# Designing a minibinder for an archaeal glyoxalase-family protein

The target is a glyoxalase/bleomycin resistance protein/dioxygenase from a Thermoplasmata archaeon.

Target sequence: MAAGTQWVTLVPISNMNRAIRFYTKALGGKVVYRGRGAMRNFWAALKIGGSDIWLVAPQKREKRSLAYSVLLVKNARSTVARLKAKGVKFRRPERMSRESKVDGSITYDSFGASAFFKDTEGNLLMLWQNFPPI

Starting binder: MTKEERLKIKREIYELALKVRKLDRRFTIEHMVFVYILVSYYDDEELKELLKAMKEFYEEVKKEVEEEKKKQ

Modelled complex:
């Protein structure tokens, strides 16, 4: 694994308040931030021990993937290049706004860069680089 | 939904989130990462529900900002 890469586990949940109670009271986690207002049940970021755990509202149960993950990287361009050299196939990028720019397999926005690929099992993984580093 | 219709909805969700960021500094970059995650993984019905919720959220934020201005 490249230096500075952080693997973050995504945990699909169906009831955000119930999940937060479990992960905080039973597992000793702390809520770092949560969606606000109408977004309150869509996501929450927790820290448990030294690990980041991201709770997300689910896809429908019959289509869920158990291997949701985000790879937070310091440099998306170099990481994509290295993975491509190892044979990893990246999904064609999408522009999410008129200000987004695409370069190869990477979408750039003012706050970060993203790229998507699948593992050997077909699970979708996202690379993300923050601008500036957080 | 068609591929084009899906992309239009994803872009609308994303643009609403950007508008919220301009109005509310508490909607940080970390929240935008979650928006990116959800629009990437959600199916057609889930995208429509997210769009509805994001529209509601944007209206909530606009109302909060306007009410704070009236108190000044």
């Amino acid at each position: 694994m490249a230096a500075g890469t952080q693997w973050v586990t995504l945990v699909p949940i169906s009831n955000m308040n119930r999940a937060i109670r479990f992960y905080t009271k039973a597992l000793g986690g702390k809520v770092v931030y949560r969606g606000r207002g109408a977004m309150r049940n869509f996501w929450a970021a927790l820290k448990i021990g030294g690990s980041d755990i991201w709770l997300v509202a689910p896809q429908k149960r019959e289509k869920r993937s158990l291997a949701y993950s985000v790879l937070l990287v310091k440099n998306a361009r170099s990481t994509v290049a290295r993975l491509k050299a190892k044979g990893v196939k990246f999904r064609r990028p999408e522009r999410m706004s008129r200000e987004s720019k695409v370069d190869g397999s990477i979408t750039y926005d003012s706050f970060g860069a993203s790229a998507f690929f699948k593992d050997t099992e077909g699970n979708l993984l996202m690379l993300w680089q923050n601008f500036p580093p957080i | 939904m068609t591929k084009e219709e899906r992309l239009k909805i994803k872009r609308e969700i994303y643009e609403l989130a950007l508008k919220v960021r301009k109005l509310d500094r508490r909607f940080t970059i970390e929240h935008m990462v979650f928006v990116y995650i959800l629009v990437s993984y959600y199916d057609d019905e889930e995208l429509k529900e997210l769009l509805k919720a994001m529209k509601e959220f944007y209206e909530e934020v606009k109302k909060e900002v306007e009410e704070e201005k009236k108190k000044q």

All structures here are predicted, and every binding outcome is computed from them rather than measured.

## L to I at position 18, D to S at 24, R to Y at 26

Set against the starting design, our first parent, this variant is indistinguishable in predicted binding and is not kept. The binder's I18 loses touch with target F111. In the binder's loop, S24 gives up a salt bridge to target R36, while Y26 removes a positive charge beside that arginine, so loss and relief may cancel.

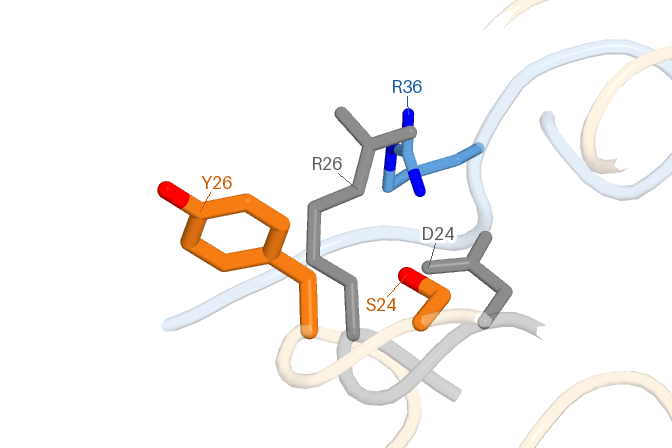
R to Y at position 26 and D to S at 24 near target R36, with old side chains gray, new ones orange and target residues blue. Only one of the repeated predictions is pictured each time, with dashes for its possible hydrogen bonds; the text counts only contacts that most of the models share.

## K to H at position 10, F to E at 34, E to M at 56

Relative to the parent, this combination is predicted to bind worse and is dropped. It has no reliable placement on the target. In the parent, K10 pairs with target E94, E56 hardly reaches the target, and F34 sits among target Y33, W43, W54 and V56. Burying a carboxylate there is a plausible cost, though not one tested alone.

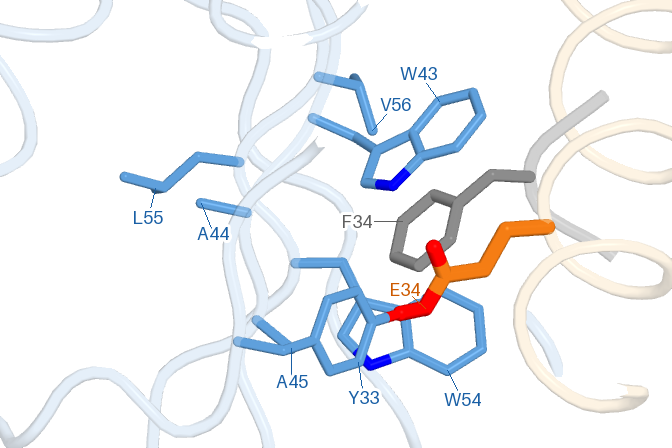
F to E at position 34, with target Y33, W43, W54 and V56.

## D to N at position 24

For D to N, the model expects binding to fall, so D24 stays. The amide lacks the charge for a salt bridge to target R36, and the variant cannot be docked with confidence. Serine was tolerated here when R26 was also replaced, so the trouble may be an uncompensated binder arginine facing the target's.

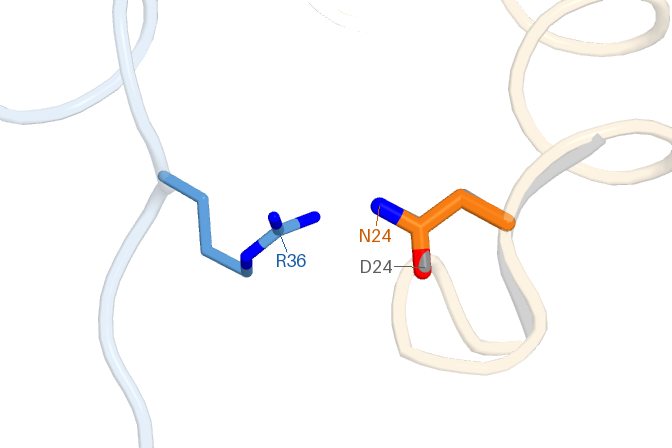
D to N at position 24 near target R36, with the variant laid onto the parent's pose.

## R to D at position 26, E to Q at 60

These substitutions yield a binder predicted to be equivalent to the parent, which stays. D26 turns repulsion from target R36 into a salt bridge, but the binder's E64 loses its own bridge to that residue, perhaps just an exchange of partners. Q60, in the third helix, preserves the hydrogen bond to the backbone of target A38.

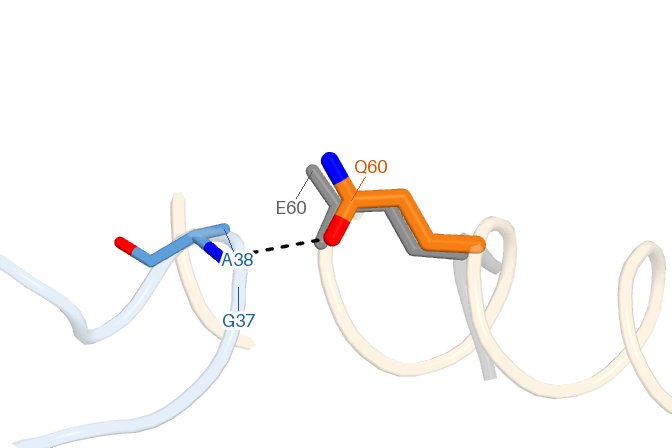
E to Q at position 60, beside target G37 and A38.

## Y to M at position 41

There is reason to expect that Y to M makes binding neither stronger nor weaker, and it is not adopted. At the end of the binder's second helix, methionine rests against target Y68 as tyrosine did, so the ring appears dispensable.

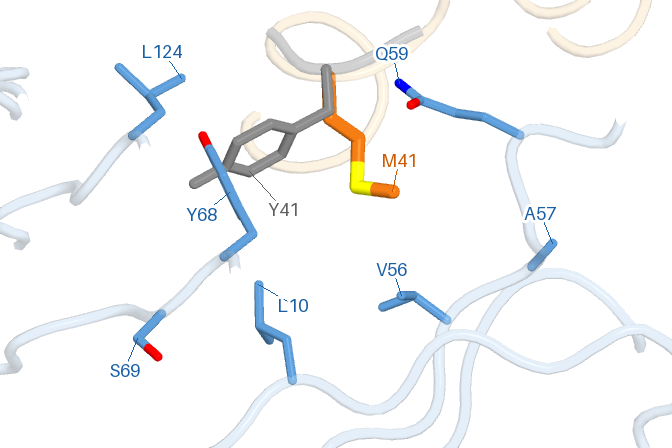
Y to M at position 41, with target L10, Q59 and Y68.

## Y to Q at position 42, A to F at 53

The calculation suggests poorer binding for this pair, which is discarded. The parent's Y42 lies against target F42 and P58 and hydrogen-bonds to the backbone of target A57, while its A53 also touches F42. Removing one ring and adding another could spoil that fit, but the variant's pose is too uncertain to tell.

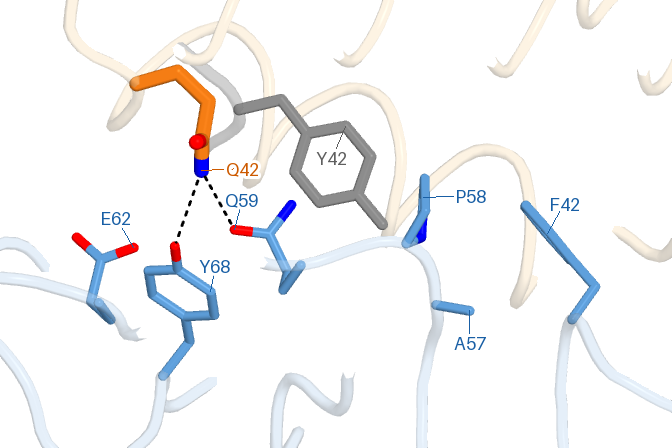
Y to Q at position 42, with target F42, A57 and P58.

## E to Q at position 46

Compared with the parent, E to Q is indistinguishable in predicted binding and is not taken forward. Early in the third helix, glutamine keeps the contact with target Q59, reaches target K60 and hydrogen-bonds to the backbone of target P58. The extra contacts bring no evident benefit.

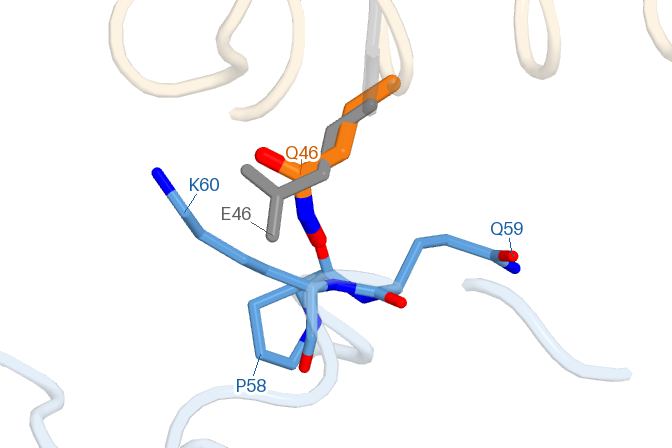
E to Q at position 46, beside target P58, Q59 and K60.

## F to L at position 27, E to G at 30, I to K at 37

This variant is expected to bind about as well as the parent, which stays. The tie is doubtful because no dependable pose emerges. The parent's F27 touches target W43, its E30 touches target Y33, and its I37 nestles among target L10, W54, V70 and M126. Lysine seems ill suited to that hydrophobic site, so these contacts leave the result unexplained.

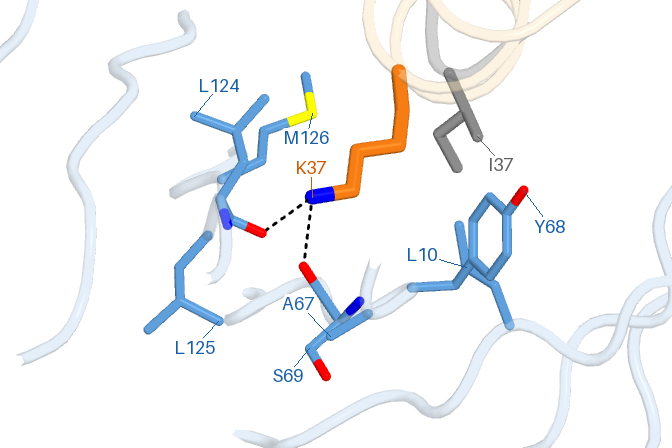
I to K at position 37, with target L10, Y68 and M126.

## R to E at position 26, Y to S at 41

Here the model expects binding to rise sharply, and the variant becomes the parent. E26 replaces repulsion with a salt bridge to target R36. The small, polar S41 trades target Y68 for a neighbouring stretch, hydrogen-bonding to Q59, making a backbone hydrogen bond with S65 and touching L66. An acid at 26 was neutral in an earlier combination, which hints at serine's importance, but neither substitution is isolated.

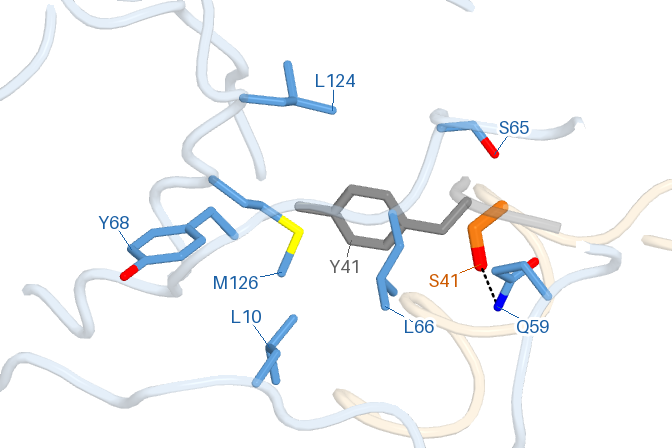
Y to S at position 41, with target Q59, S65, L66 and Y68.

## I to K at position 37, Y to I at 42, E to A at 46

These changes yield a much looser binder in the prediction and are rejected. The complex cannot be modelled confidently. At stake are I37's hydrophobic seat, Y42's packing against target F42 and Q59, and E46's hydrogen bond to the backbone of target K60. Lysine at 37 appeared in the earlier doubtful tie, so it cannot simply take the blame.

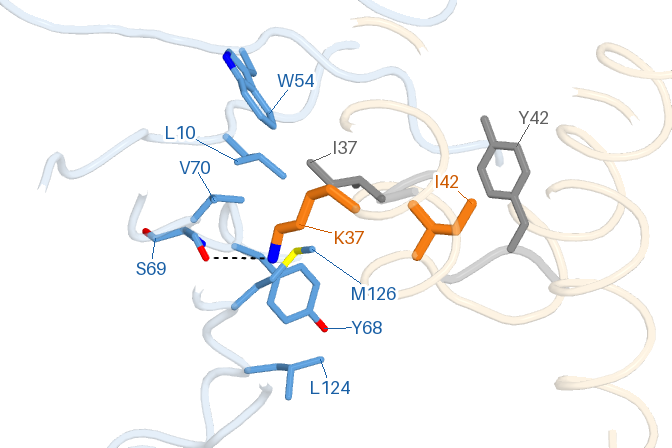
I to K at position 37, from the variant that also has Y to I at 42, with target L10, W54 and M126.

## I to F at position 29, H to F at 31, E to Q at 46

There is reason to expect stronger binding from this trio, which becomes the parent. In the second helix, F29 leaves target F111, F131, P132 and I134 for L72 and N130. F31 still packs against target W43 but gives up histidine's hydrogen bond, and Q46 bonds to the backbone of target P58 instead of K60. The binder's E26 loses its salt bridge. Q46 alone was neutral in the starting design, so the added rings are the likelier contributors.

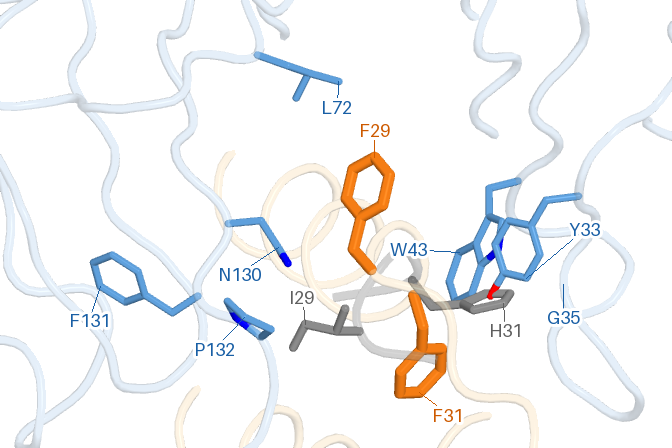
I to F at position 29 and H to F at 31, with target Y33, W43, L72 and N130.

## F to L at position 31, F to Y at 34

Modelling this pair suggests far poorer binding, and both phenylalanines stay. L31 still reaches target W43 and adds target Y33. Y34 gains a hydrogen bond to target W54 but loses target A45 and V56. The hydroxyl may fit badly in this nonpolar pocket, although the smaller residue at 31 could also matter.

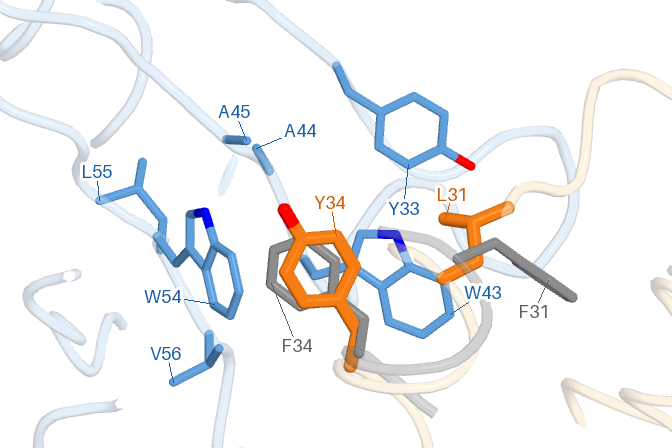
F to Y at position 34 and F to L at 31, with target Y33, W43, A45, W54 and V56.

## E to I at position 60

Set against the parent, E to I is predicted to be far inferior and is dropped. The variant has no convincing pose. The binder's E60 lies along target G37 and A38 and hydrogen-bonds to the A38 backbone. Glutamine kept that bond and isoleucine cannot, so polarity probably matters more here than charge.

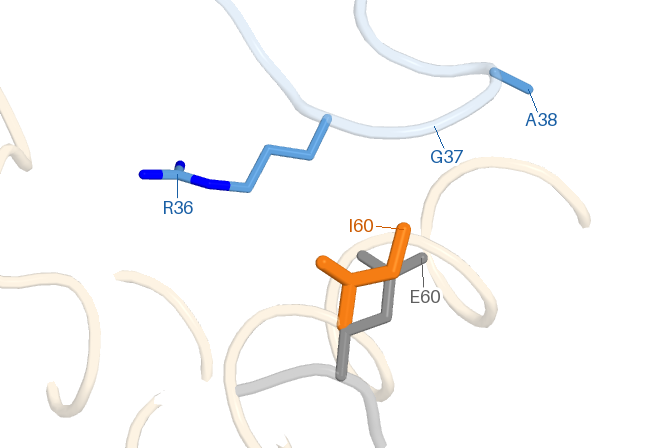
E to I at position 60, beside target R36, G37 and A38.

## L to F at position 18, T to V at 28, I to F at 37

Relative to the parent, this variant is predicted to bind much worse and is set aside. F18 and V28 make firmer contact with target F111 and Y33, respectively. F37 keeps target L10 and M126 but exchanges W54 for Y68 and L124, while the binder's Y14 loses target S97 and F111. The added bulk may disturb the fit, though no single culprit is established.

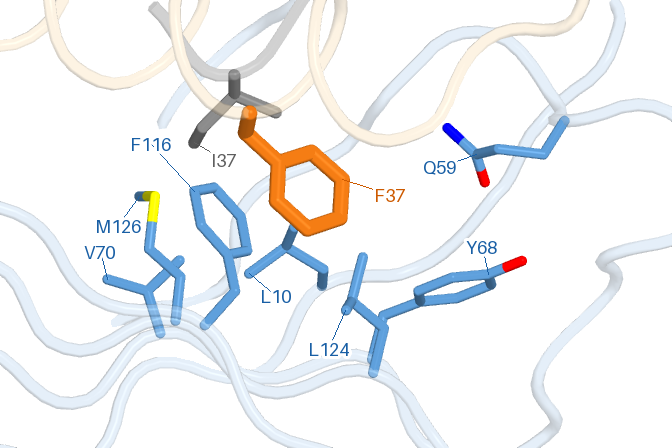
I to F at position 37, with target L10, Y68, L124 and M126.

## F to Y at position 34, V to Y at 35

For these two tyrosines, the model expects binding to fall, and neither is kept. The binder shifts: Y34 leaves the aromatic pocket for target M39, and Y35 moves from target W43 to M96, hydrogen-bonding to its backbone. This again suggests, without isolating the cause, that the pocket prefers phenylalanine.

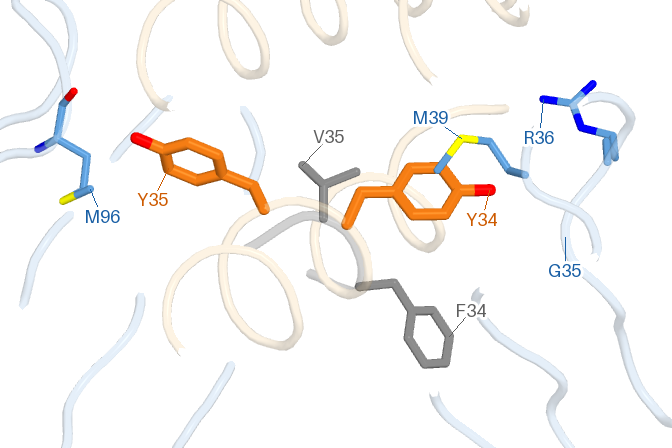
F to Y at position 34 and V to Y at 35, with target R36, M39 and M96 and the parent binder laid onto the variant's pose.

## R to E at position 11

R to E yields a binder predicted to be tighter, and it becomes the parent. In the first helix, R11 sat near the like-charged target R98. E11 forms a salt bridge with it and packs against target S97. Reversing the charge apparently outweighs the new proximity to target E99.

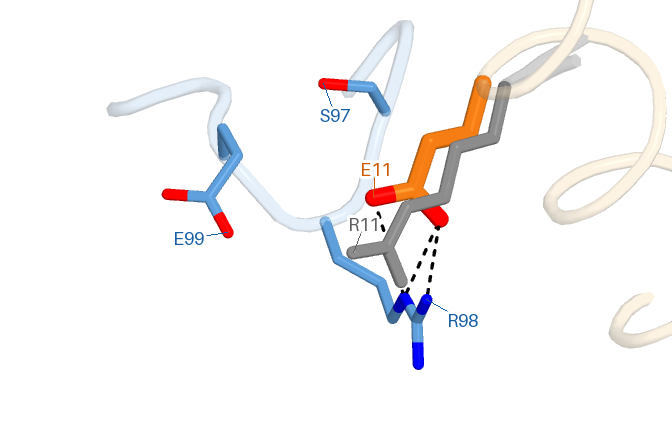
R to E at position 11, beside target S97, R98 and E99.

## V to I at position 33

There is reason to expect that V to I weakens binding, so valine stays. Both side chains contact target W54 and W128, but with isoleucine the binder's F29 loses target W54 and I134, and its F34 loses target A45. The extra carbon may push these neighbours out of place.

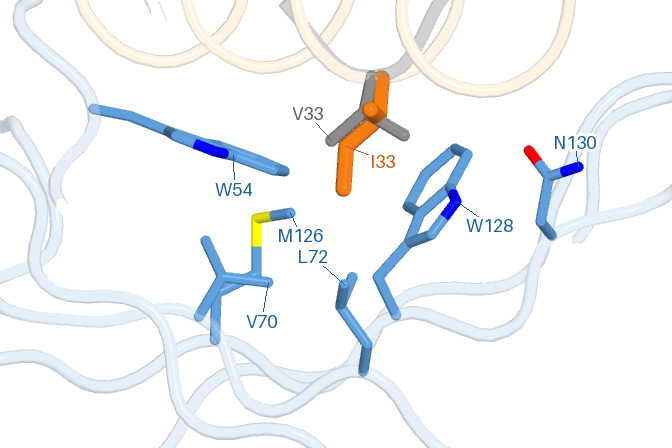
V to I at position 33, with target W54, L72 and W128.

## D to A at position 24, F to I at 29, I to A at 37

The calculation suggests much poorer binding for this set, which is not kept. No trustworthy pose is found. A24 cannot form a salt bridge with target R36, I29 lacks the ring that spanned target W54, L72, N130 and I134, and A37 probably underfills its hydrophobic site. Their separate costs are unknown.

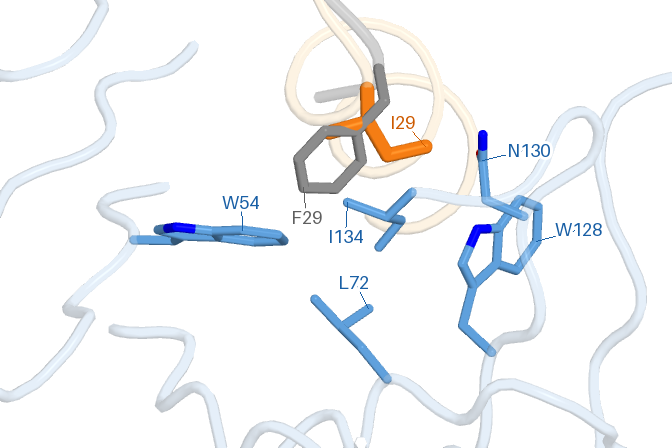
F to I at position 29, with target W54, L72, N130 and I134.

## What the target wants from a binder

The best design carries E11, E26, F29, F31, S41 and Q46. Its modelled interface is confident, and it is predicted to bind far better than the starting design.

Final binder: MTKEERLKIKEEIYELALKVRKLDREFTFEFMVFVYILVSSYDDEQLKELLKAMKEFYEEVKKEVEEEKKKQ

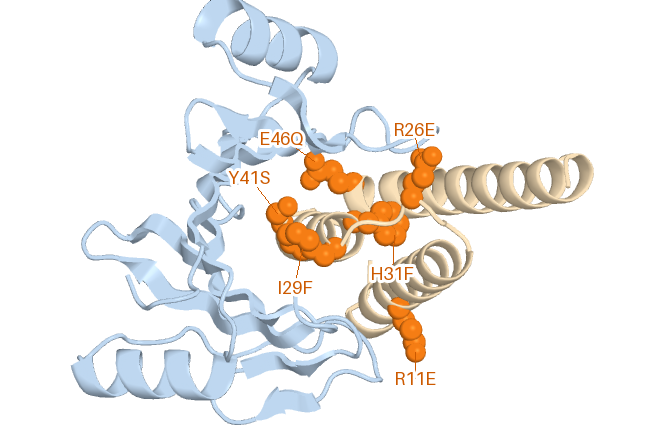
The final complex, with the target pale blue, the binder pale orange and side chains that differ from the start as orange spheres.

The predictions favor a closely fitted hydrophobic second helix against the target's strands. Binder F29, F31, V33, F34 and I37 cover the surface around target W43, W54, M126 and W128, while binder Y14 and Y36 meet target M96 and F111. Binder Y42 rests on target F42 and P58.

Around this core, the model favors acids facing target arginines, with E11 at R98 and D24 and E64 at R36. Binder E26 is retained but has no steady final contact. Position 41 appears to suit a small hydrogen-bonding residue, and position 60 a polar one that reaches the backbone of target A38.

The clearest things to avoid are arginine at binder position 11, extra bulk at 33 and a nonpolar side chain at 60. Combined substitutions also argue, less directly, against a charge or hydroxyl at 34, a change of size at 37 and losing the ring at 42.